# Side-chain replacements in a minibinder against a DarT domain-containing protein

The target was a DarT domain-containing protein from Bacillota.

Target sequence: MTLGEKGFQPDMRLIETLPNGNIVFYHFTRADRLEKILSNKNGLCSYRPVACPNPPEEFEGCYLVEGFLEPLPKWLTENFYFGNLGIELVQEYIGNMLLRIEIPLDFPKVYIADYAHVLECRCFDEKGNSPLGLGYQCQTGNEVTQAYVNSYIPIKDYRGGHIAPVVQVLGKDNRIIIPNKYISISNVQPLK

Starting binder sequence: MSEEVSIAHIRFKITALLGAFGNVEAVERMSEKWEEAESLADLEDLLAELKEEHEKDYEKYGQ

This is the structural model for those sequences.
């Protein structure tokens, strides 16, 4: 039995959709960012570009905010190979305050990407066995980022099946990609 | 934990930390260092450097 047969499986979860048609996803941040993010005329900002060698034309000059389909994704908390290391790293490096983002379905430039491309290409053991066993061939930073960006699917077209889904919201020339009116503090408790 | 699992965990930590950077030039520079890394010690040194740089990066680019 390969590690991939035991570990990561395609996630058939779709984005949470409310009765009013709005979609919901989740974002971690640090506690010292909350006041700014939630204050009037503010929100989630980004200076992080869509960085790969050959970005689709529509992504050029865009910056991104990332999120998750659920507060505590199983591929971060219950991974066979990594256990809960993924969620520990998110909380350590990004932050342990969970925001709930509720936006209209027609909110511009919302995609879902598959972080499995990053895990398969980068997170392998000394003997070269990959944790997922998916057979991806990307080994350089450029190949990894290109594969990740190539996995983007517009959220309204997404039918499930990414192994490690990550929501991507893109804004162009944008100080605020997601305005504060769409953001609240989630009532889900982070893992200890 | 075996050496094999330890290497994958360190690589996951490096990957996650690079993903948390806002400065694209720093990501490119560190990715090049990663491609040149040959040993566990090289990866540990890279992770330590990334942790230090990430605190500076977060000050300017944190979300």
């Amino acid at each position: 039995m390969t590690l991939g047969e035991k570990g990561f499986q395609p996630d058939m979860r779709l984005i949470e959709t409310l009765p009013n048609g709005n979609i919901v996803f989740y974002h971690f941040t640090r506690a010292d960012r909350l006041e700014k993010i939630l204050s009037n005329k503010n929100g989630l900002c980004s200076y992080r570009p869509v960085a790969c060698p050959n970005p689709p034309e529509e992504f050029e000059g865009c910056y991104l905010v990332e999120g998750f389909l659920e507060p505590l994704p199983k591929w971060l908390t219950e991974n066979f190979y990594f256990g809960n290391l993924g969620i520990e790293l998110v909380q350590e490096y990004i932050g342990n305050m969970l925001l709930r983002i509720e936006i209209p379905l027609d909110f511009p430039k919302v995609y879902i990407a598959d972080y499995a491309h990053v895990l398969e290409c980068r997170c392998f053991d000394e003997k070269g066995n990959s944790p997922l066993g998916l057979g991806y061939q990307c080994q350089t930073g450029n190949e990894v980022t290109q594969a990740y960006v190539n996995s983007y699917i517009p959220i309204k077209d997404y039918r499930g099946g990414h192994i490690a889904p990550v929501v991507q919201v893109l804004g162009k020339d944008n100080r605020i990609i997601i305005p504060n009116k769409y953001i609240s503090i989630s009532n889900v408790q982070p893992l200890k | 934990m075996s050496e094999e699992v330890s290497i994958a965990h360190i690589r996951f930590k490096i990957t996650a930390l690079l993903g948390a950077f806002g400065n694209v030039e720093a990501v490119e520079r560190m990715s090049e260092k990663w491609e040149e890394a040959e040993s566990l010690a090289d990866l540990e040194d890279l992770l330590a450097e990334l942790k230090e740089e990430h605190e500076k990066d977060y000050e300017k680019y944190g979300q």

All structures and effects described here were computed rather than measured, with each outcome resting on a model's assessment of the predicted interface.

## Contacts of the first and third helices

The first step, p.Phe12Thr + p.Tyr58Asp, was expected to reduce affinity greatly, and no reliable complex was obtained. Binder Phe12 had filled a largely hydrophobic patch formed by target Phe82, Leu85, Gly86, Leu89, Leu119 and Cys123, while binder Tyr58 had rested against target Arg30 and Arg33. Small polar side chains probably could not cover these surfaces, although the two losses could not be separated. The starting sequence remained the working design.

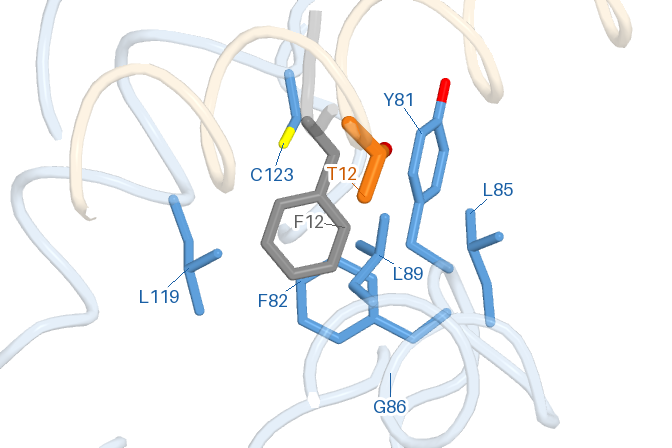
The p.Phe12Thr site near target Phe82, Leu85, Leu89 and Leu119, with the old side chain in gray, the new one in orange and target residues in blue. Here and below, any dashes link polar atoms that lie close in one sampled model; the discussion ignores those that don't recur across predictions.

With p.Arg11Glu + p.Glu35Asp + p.Lys60Phe + p.Tyr61Trp, predicted affinity was far lower, and the set was discarded. Binder Arg11 and Glu35 had donated or accepted hydrogen bonds at the backbone of target Phe124 and Gly141, respectively. Binder Tyr61 had lain against target Tyr47, which binder Lys60 only grazed. Charge reversal, shortening or added bulk could each have contributed, but the binder's placement was too uncertain to tell.

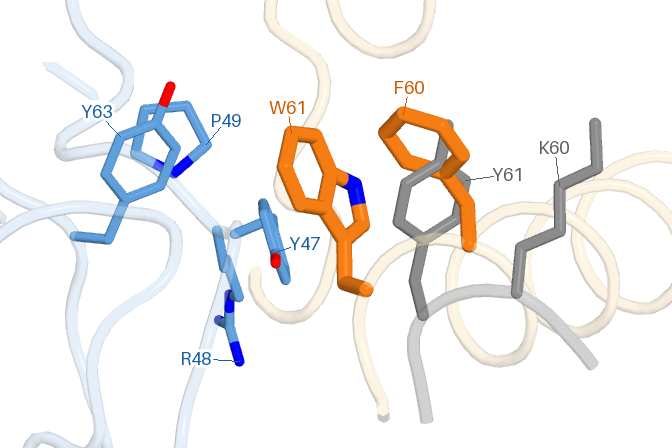
Binder p.Tyr61Trp and p.Lys60Phe beside target Tyr47, Arg48 and Pro49.

The pair p.Tyr58Glu + p.Lys60Phe was predicted to impair binding severely and was not kept. No dependable pose emerged. Glutamate might seem a natural partner for target Arg30 and Arg33, but it lacks the flat ring that tyrosine had presented to them. That loss was a plausible cause, though the accompanying phenylalanine could not be excluded.

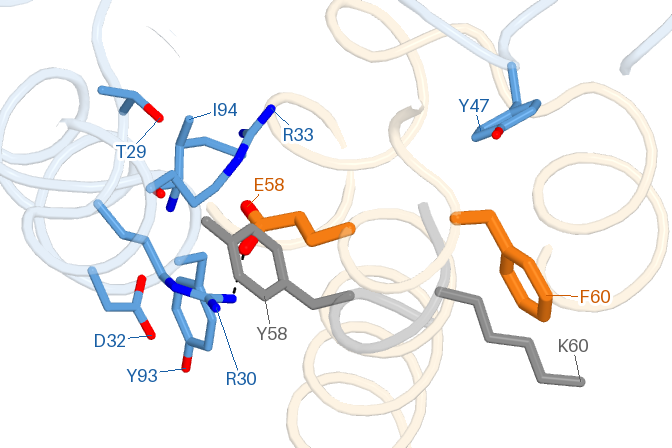
Binder p.Tyr58Glu and p.Lys60Phe with target Arg30, Arg33 and Tyr47.

After p.Thr15Pro + p.Glu35Lys, the modelled interface deteriorated, so the working design stood. Binder Pro15 packed against target Cys123, which threonine had only brushed, but binder Lys35 lost the hydrogen bond to target Gly141. The binder also shifted, with its Ala16 trading contact with target Tyr93 for a backbone hydrogen bond to target Tyr115. Proline cannot donate a helical hydrogen bond and may have strained the first helix.

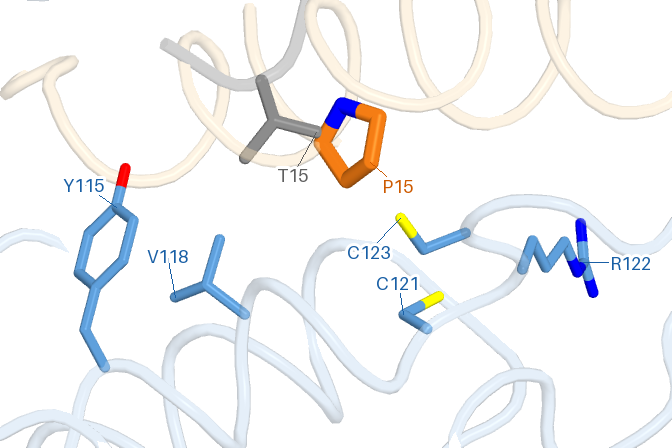
Binder p.Thr15Pro facing target Tyr115, Val118, Arg122 and Cys123.

Predicted affinity decreased with p.Glu4Asp + p.Phe12Gly, which was also set aside. The shorter acid at binder position 4 no longer formed a salt bridge with target Lys127, and glycine left the hydrophobic patch nearly vacant. Either loss could account for the decline. A complex still formed without the ring of binder Phe12, suggesting that its absence alone did not explain the larger effect of the first step.

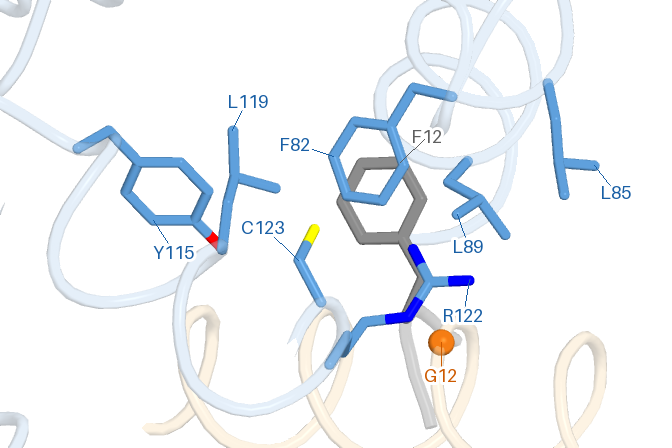
Binder p.Phe12Gly amid target Phe82, Leu85, Leu89 and Leu119.

The combination p.Glu4Asp + p.Lys13Ala + p.Leu17Glu + p.Gly62Ser was expected to reduce affinity sharply and was dropped without yielding a trustworthy pose. Binder Lys13 and Leu17 had covered target Leu89 and Tyr93, and the backbone of binder Gly62 had bonded to target Arg33. Trimming one packing side chain and charging another probably suited this nonpolar surface poorly, but no single replacement was isolated.

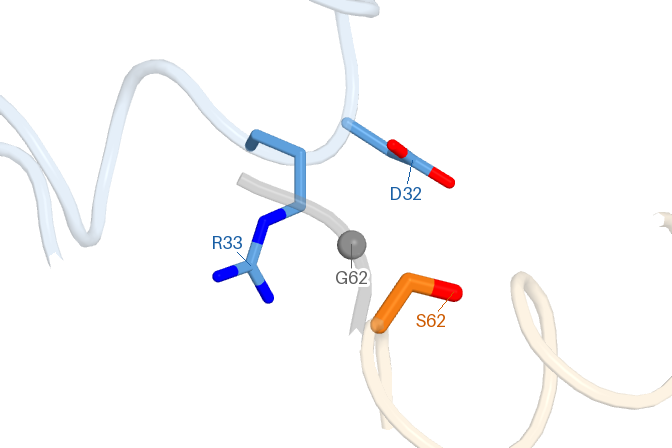
Binder p.Gly62Ser near target Asp32 and Arg33, with the variant superimposed on the earlier design's pose.

On its own, p.Ala20Lys made predicted affinity much lower and was rejected. Binder Ala20 had sat against target Tyr93, and with lysine the binder found no convincing position. A long, charged side chain was apparently hard to accommodate among the neighbours present in the starting design.

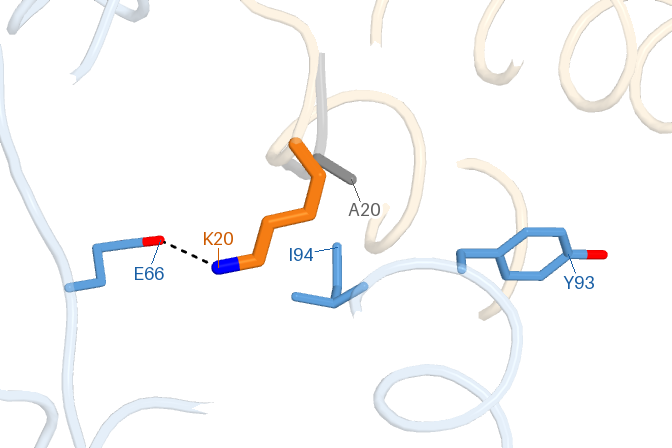
Binder p.Ala20Lys with target Glu66, Tyr93 and Ile94.

The modelled interface deteriorated markedly with p.Phe21Leu + p.Tyr58His, leaving the working design unchanged. Binder Phe21 had made only glancing contact with target Arg48, whereas histidine offered a smaller ring than tyrosine to target Arg30 and Arg33. No reliable pose resulted, as in the other steps that replaced binder Tyr58. This pattern implicated the tyrosine, although it was never changed alone.

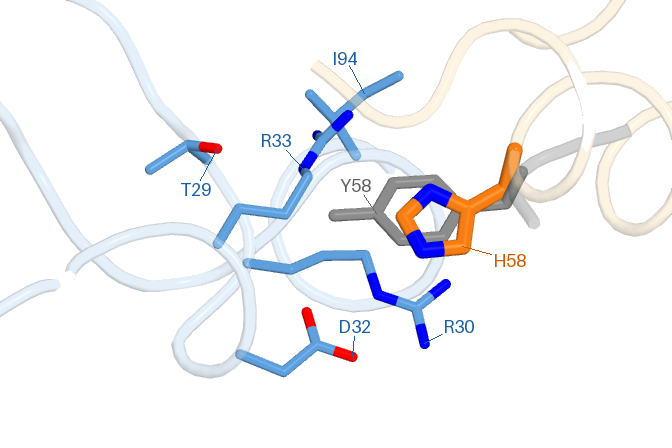
Binder p.Tyr58His beside target Arg30 and Arg33.

## The surfaces around target Arg122 and Tyr93

The replacement p.Trp34Phe was expected to enhance affinity and entered the working design. Like tryptophan, phenylalanine in the binder's second helix lay against target Arg122. Binder Ser31 gained a hydrogen bond to that arginine, and binder His9 and Arg11 bonded to the backbone of target Tyr81 and Arg122, respectively, while binder His54 lost its bond to target Tyr93. The smaller ring may have let the helices settle more favorably while preserving an aromatic face for the arginine.

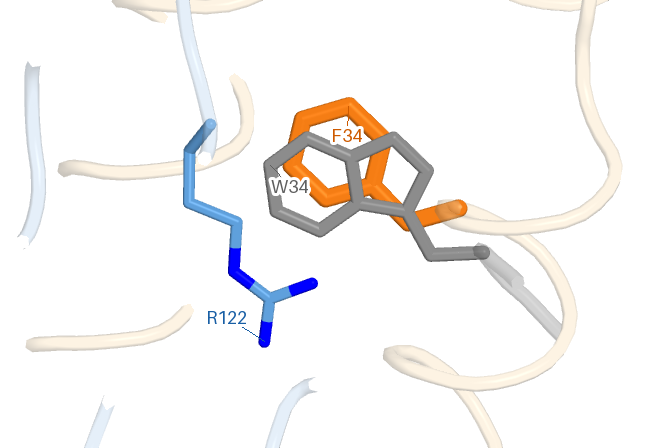
Binder p.Trp34Phe next to target Arg122.

Predicted affinity decreased steeply with p.Phe34Leu + p.His54Pro, and the pair was not retained. Leucine removed the aromatic partner of target Arg122, and proline replaced a third-helix residue that had contacted target Tyr93. Lost packing and a distorted helix were both plausible, but the pose was too uncertain to distinguish them.

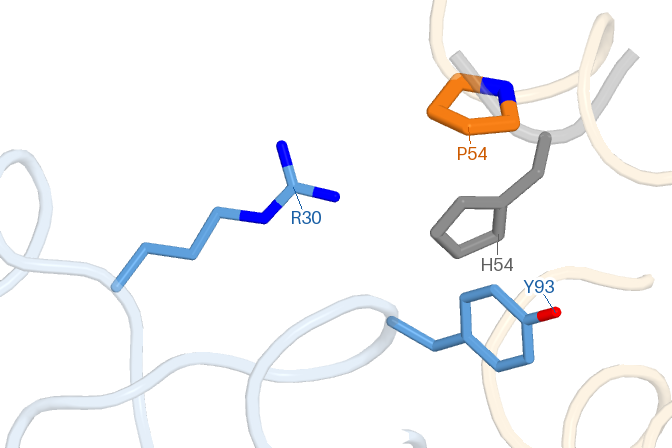
Binder p.His54Pro near target Arg30 and Tyr93, with the variant overlaid on the earlier design's pose.

The set p.Lys13Leu + p.Ala20Lys + p.Glu35Lys + p.His54Phe was predicted to improve binding, and all four replacements were carried forward. Binder Leu13 reached target Leu85 as well as Leu89, and binder Phe54 covered target Ile94 as well as Tyr93, extending the nonpolar contact. Binder Lys35 left target Thr140 and Gly141 for Phe124. Binder Lys20 formed a salt bridge with target Glu66, lay along target Ile94 and Tyr115, and bonded through its backbone to target Arg48.

Both lysines had appeared in earlier variants with lower predicted affinity. The reversal at position 20 suggested that its value depended on the surrounding residues, possibly Phe34 or Phe54 of the binder. No one replacement could be credited with the gain.

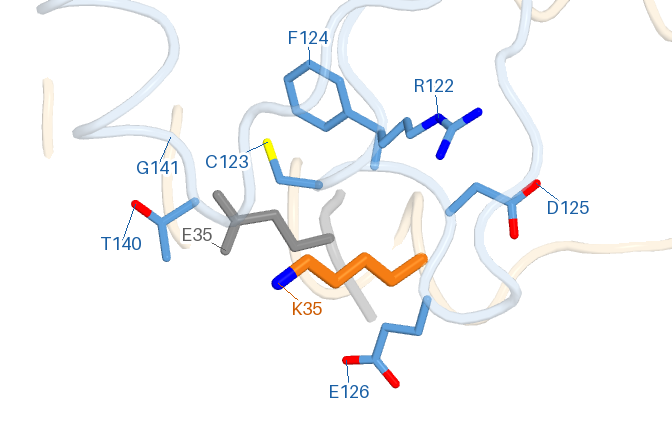
Binder p.Glu35Lys among target Phe124, Thr140 and Gly141.

Predicted affinity increased again with p.Thr15Ser + p.Glu52Ala, which became the working design. Binder Ser15 kept threonine's contact with target Leu119, and neither residue at position 52 engaged the target steadily. Elsewhere, binder Phe12 reached target Phe8 and binder Glu28 bonded to target Asn142, while the backbone bond from binder Lys20 to target Arg48 disappeared. A subtle repositioning may have been responsible, since contacts at the replaced sites did not explain the result.

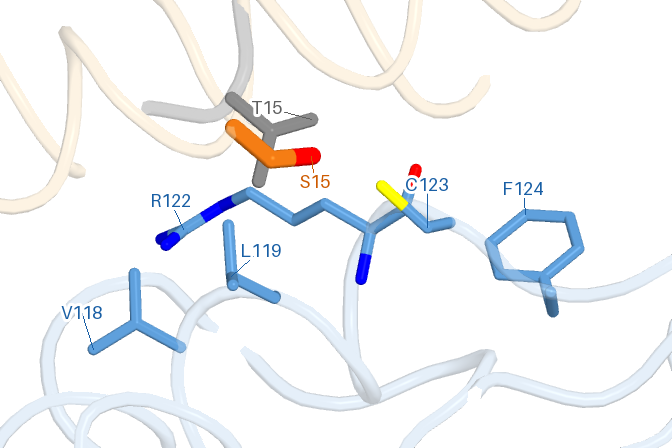
Binder p.Thr15Ser facing target Val118, Leu119 and Arg122.

## The binder's C-terminus and the face of its first helix

For p.Arg29Glu + p.Gln63Asn, predicted affinity was lower, and neither replacement was adopted. Binder Gln63 had by then acquired hydrogen bonds to target His27 and Thr29 and to the backbone of target Leu64 and Glu66, along with packing against target Val65. Asparagine, one methylene shorter, made only a hydrogen bond to target His27. Position 29 had no stable target contact in either form, although neighbouring binder Glu28 lost its hold on target Asn142.

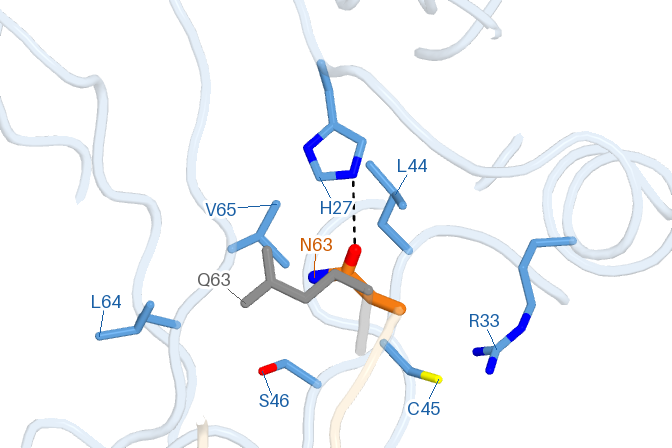
Binder p.Gln63Asn with target His27, Leu64 and Val65.

The modelled interface improved with p.Ala8Ser + p.Ala16Ile, and both were kept. Binder Ser8 added a hydrogen bond to target Tyr81 while still packing against it. Binder Ile16 retained the backbone bond to target Tyr115 and reached target Leu89, a suitable partner for a branched hydrocarbon. These gains apparently outweighed lost contacts between binder Phe12 and target Leu85, and between binder Leu17 and target Leu89.

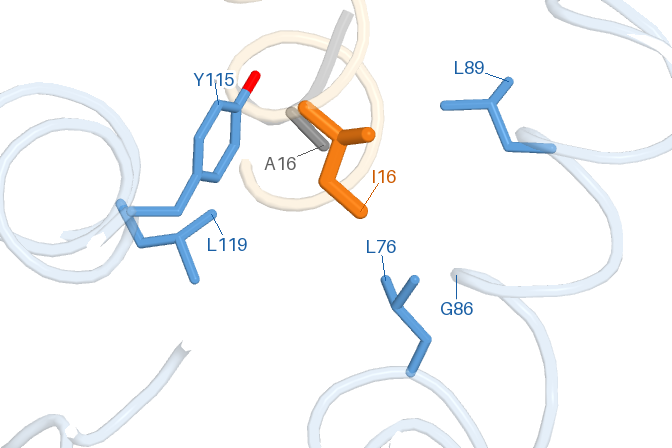
Binder p.Ala16Ile near target Leu89, Tyr115 and Leu119.

The pair p.Lys56Arg + p.Gln63Asn was expected to reduce affinity and was not carried forward. Binder position 56 made no lasting target contact with either side chain. Asn63 merely rested against target Leu44, giving up the glutamine's hydrogen bonds, which now included one to target Ser46. Since both steps containing this replacement dismantled the network, the length of glutamine probably mattered.

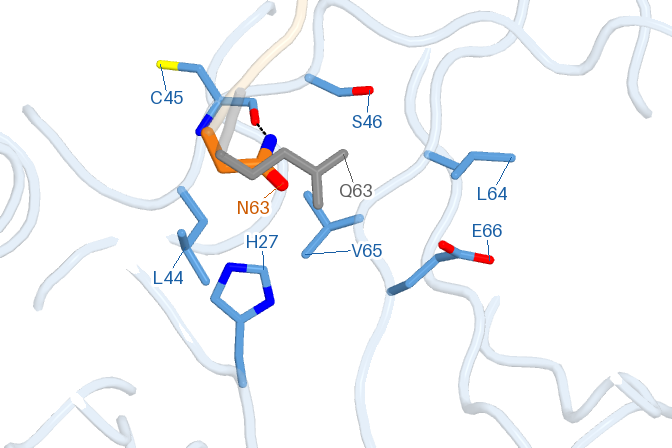
Binder p.Gln63Asn beside target His27, Leu44, Ser46 and Glu66.

## The interface as a whole

The best design carried p.Ala8Ser + p.Lys13Leu + p.Thr15Ser + p.Ala16Ile + p.Ala20Lys + p.Trp34Phe + p.Glu35Lys + p.Glu52Ala + p.His54Phe. Its interface was modelled with confidence, and its predicted affinity was far higher than that of the starting binder.

Best binder sequence: MSEEVSISHIRFLISILLGKFGNVEAVERMSEKFKEAESLADLEDLLAELKAEFEKDYEKYGQ

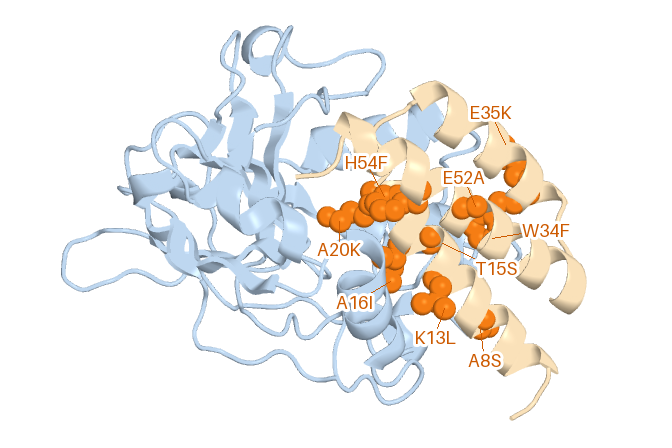
The whole complex, with the target in pale blue, the binder in pale orange and side chains that differ from the start as orange spheres.

The predictions favored a hydrophobic face on the binder's first helix, with Phe12 in the patch around target Phe82 and Leu119, and Leu13 and Ile16 against target Leu89. Small serines at binder positions 8 and 15 fitted beside target Tyr81 and Leu119. Aromatic binder residues were preferred at three other sites: Phe34 against target Arg122, Phe54 against target Tyr93 and Ile94, and Tyr58 against target Arg30 and Arg33. The favored polar anchors were binder Gln63, reaching the strands around target His27 and Leu64, and binder Lys20, paired with target Glu66 but beneficial only in a set of changes on an already altered design.

The predictions disfavored variants with prolines in the contacting helices, small or acidic residues in place of binder Phe12 or Tyr58, or a shortened Gln63. Most of these preferences came from combined replacements and therefore remained inferences about individual positions.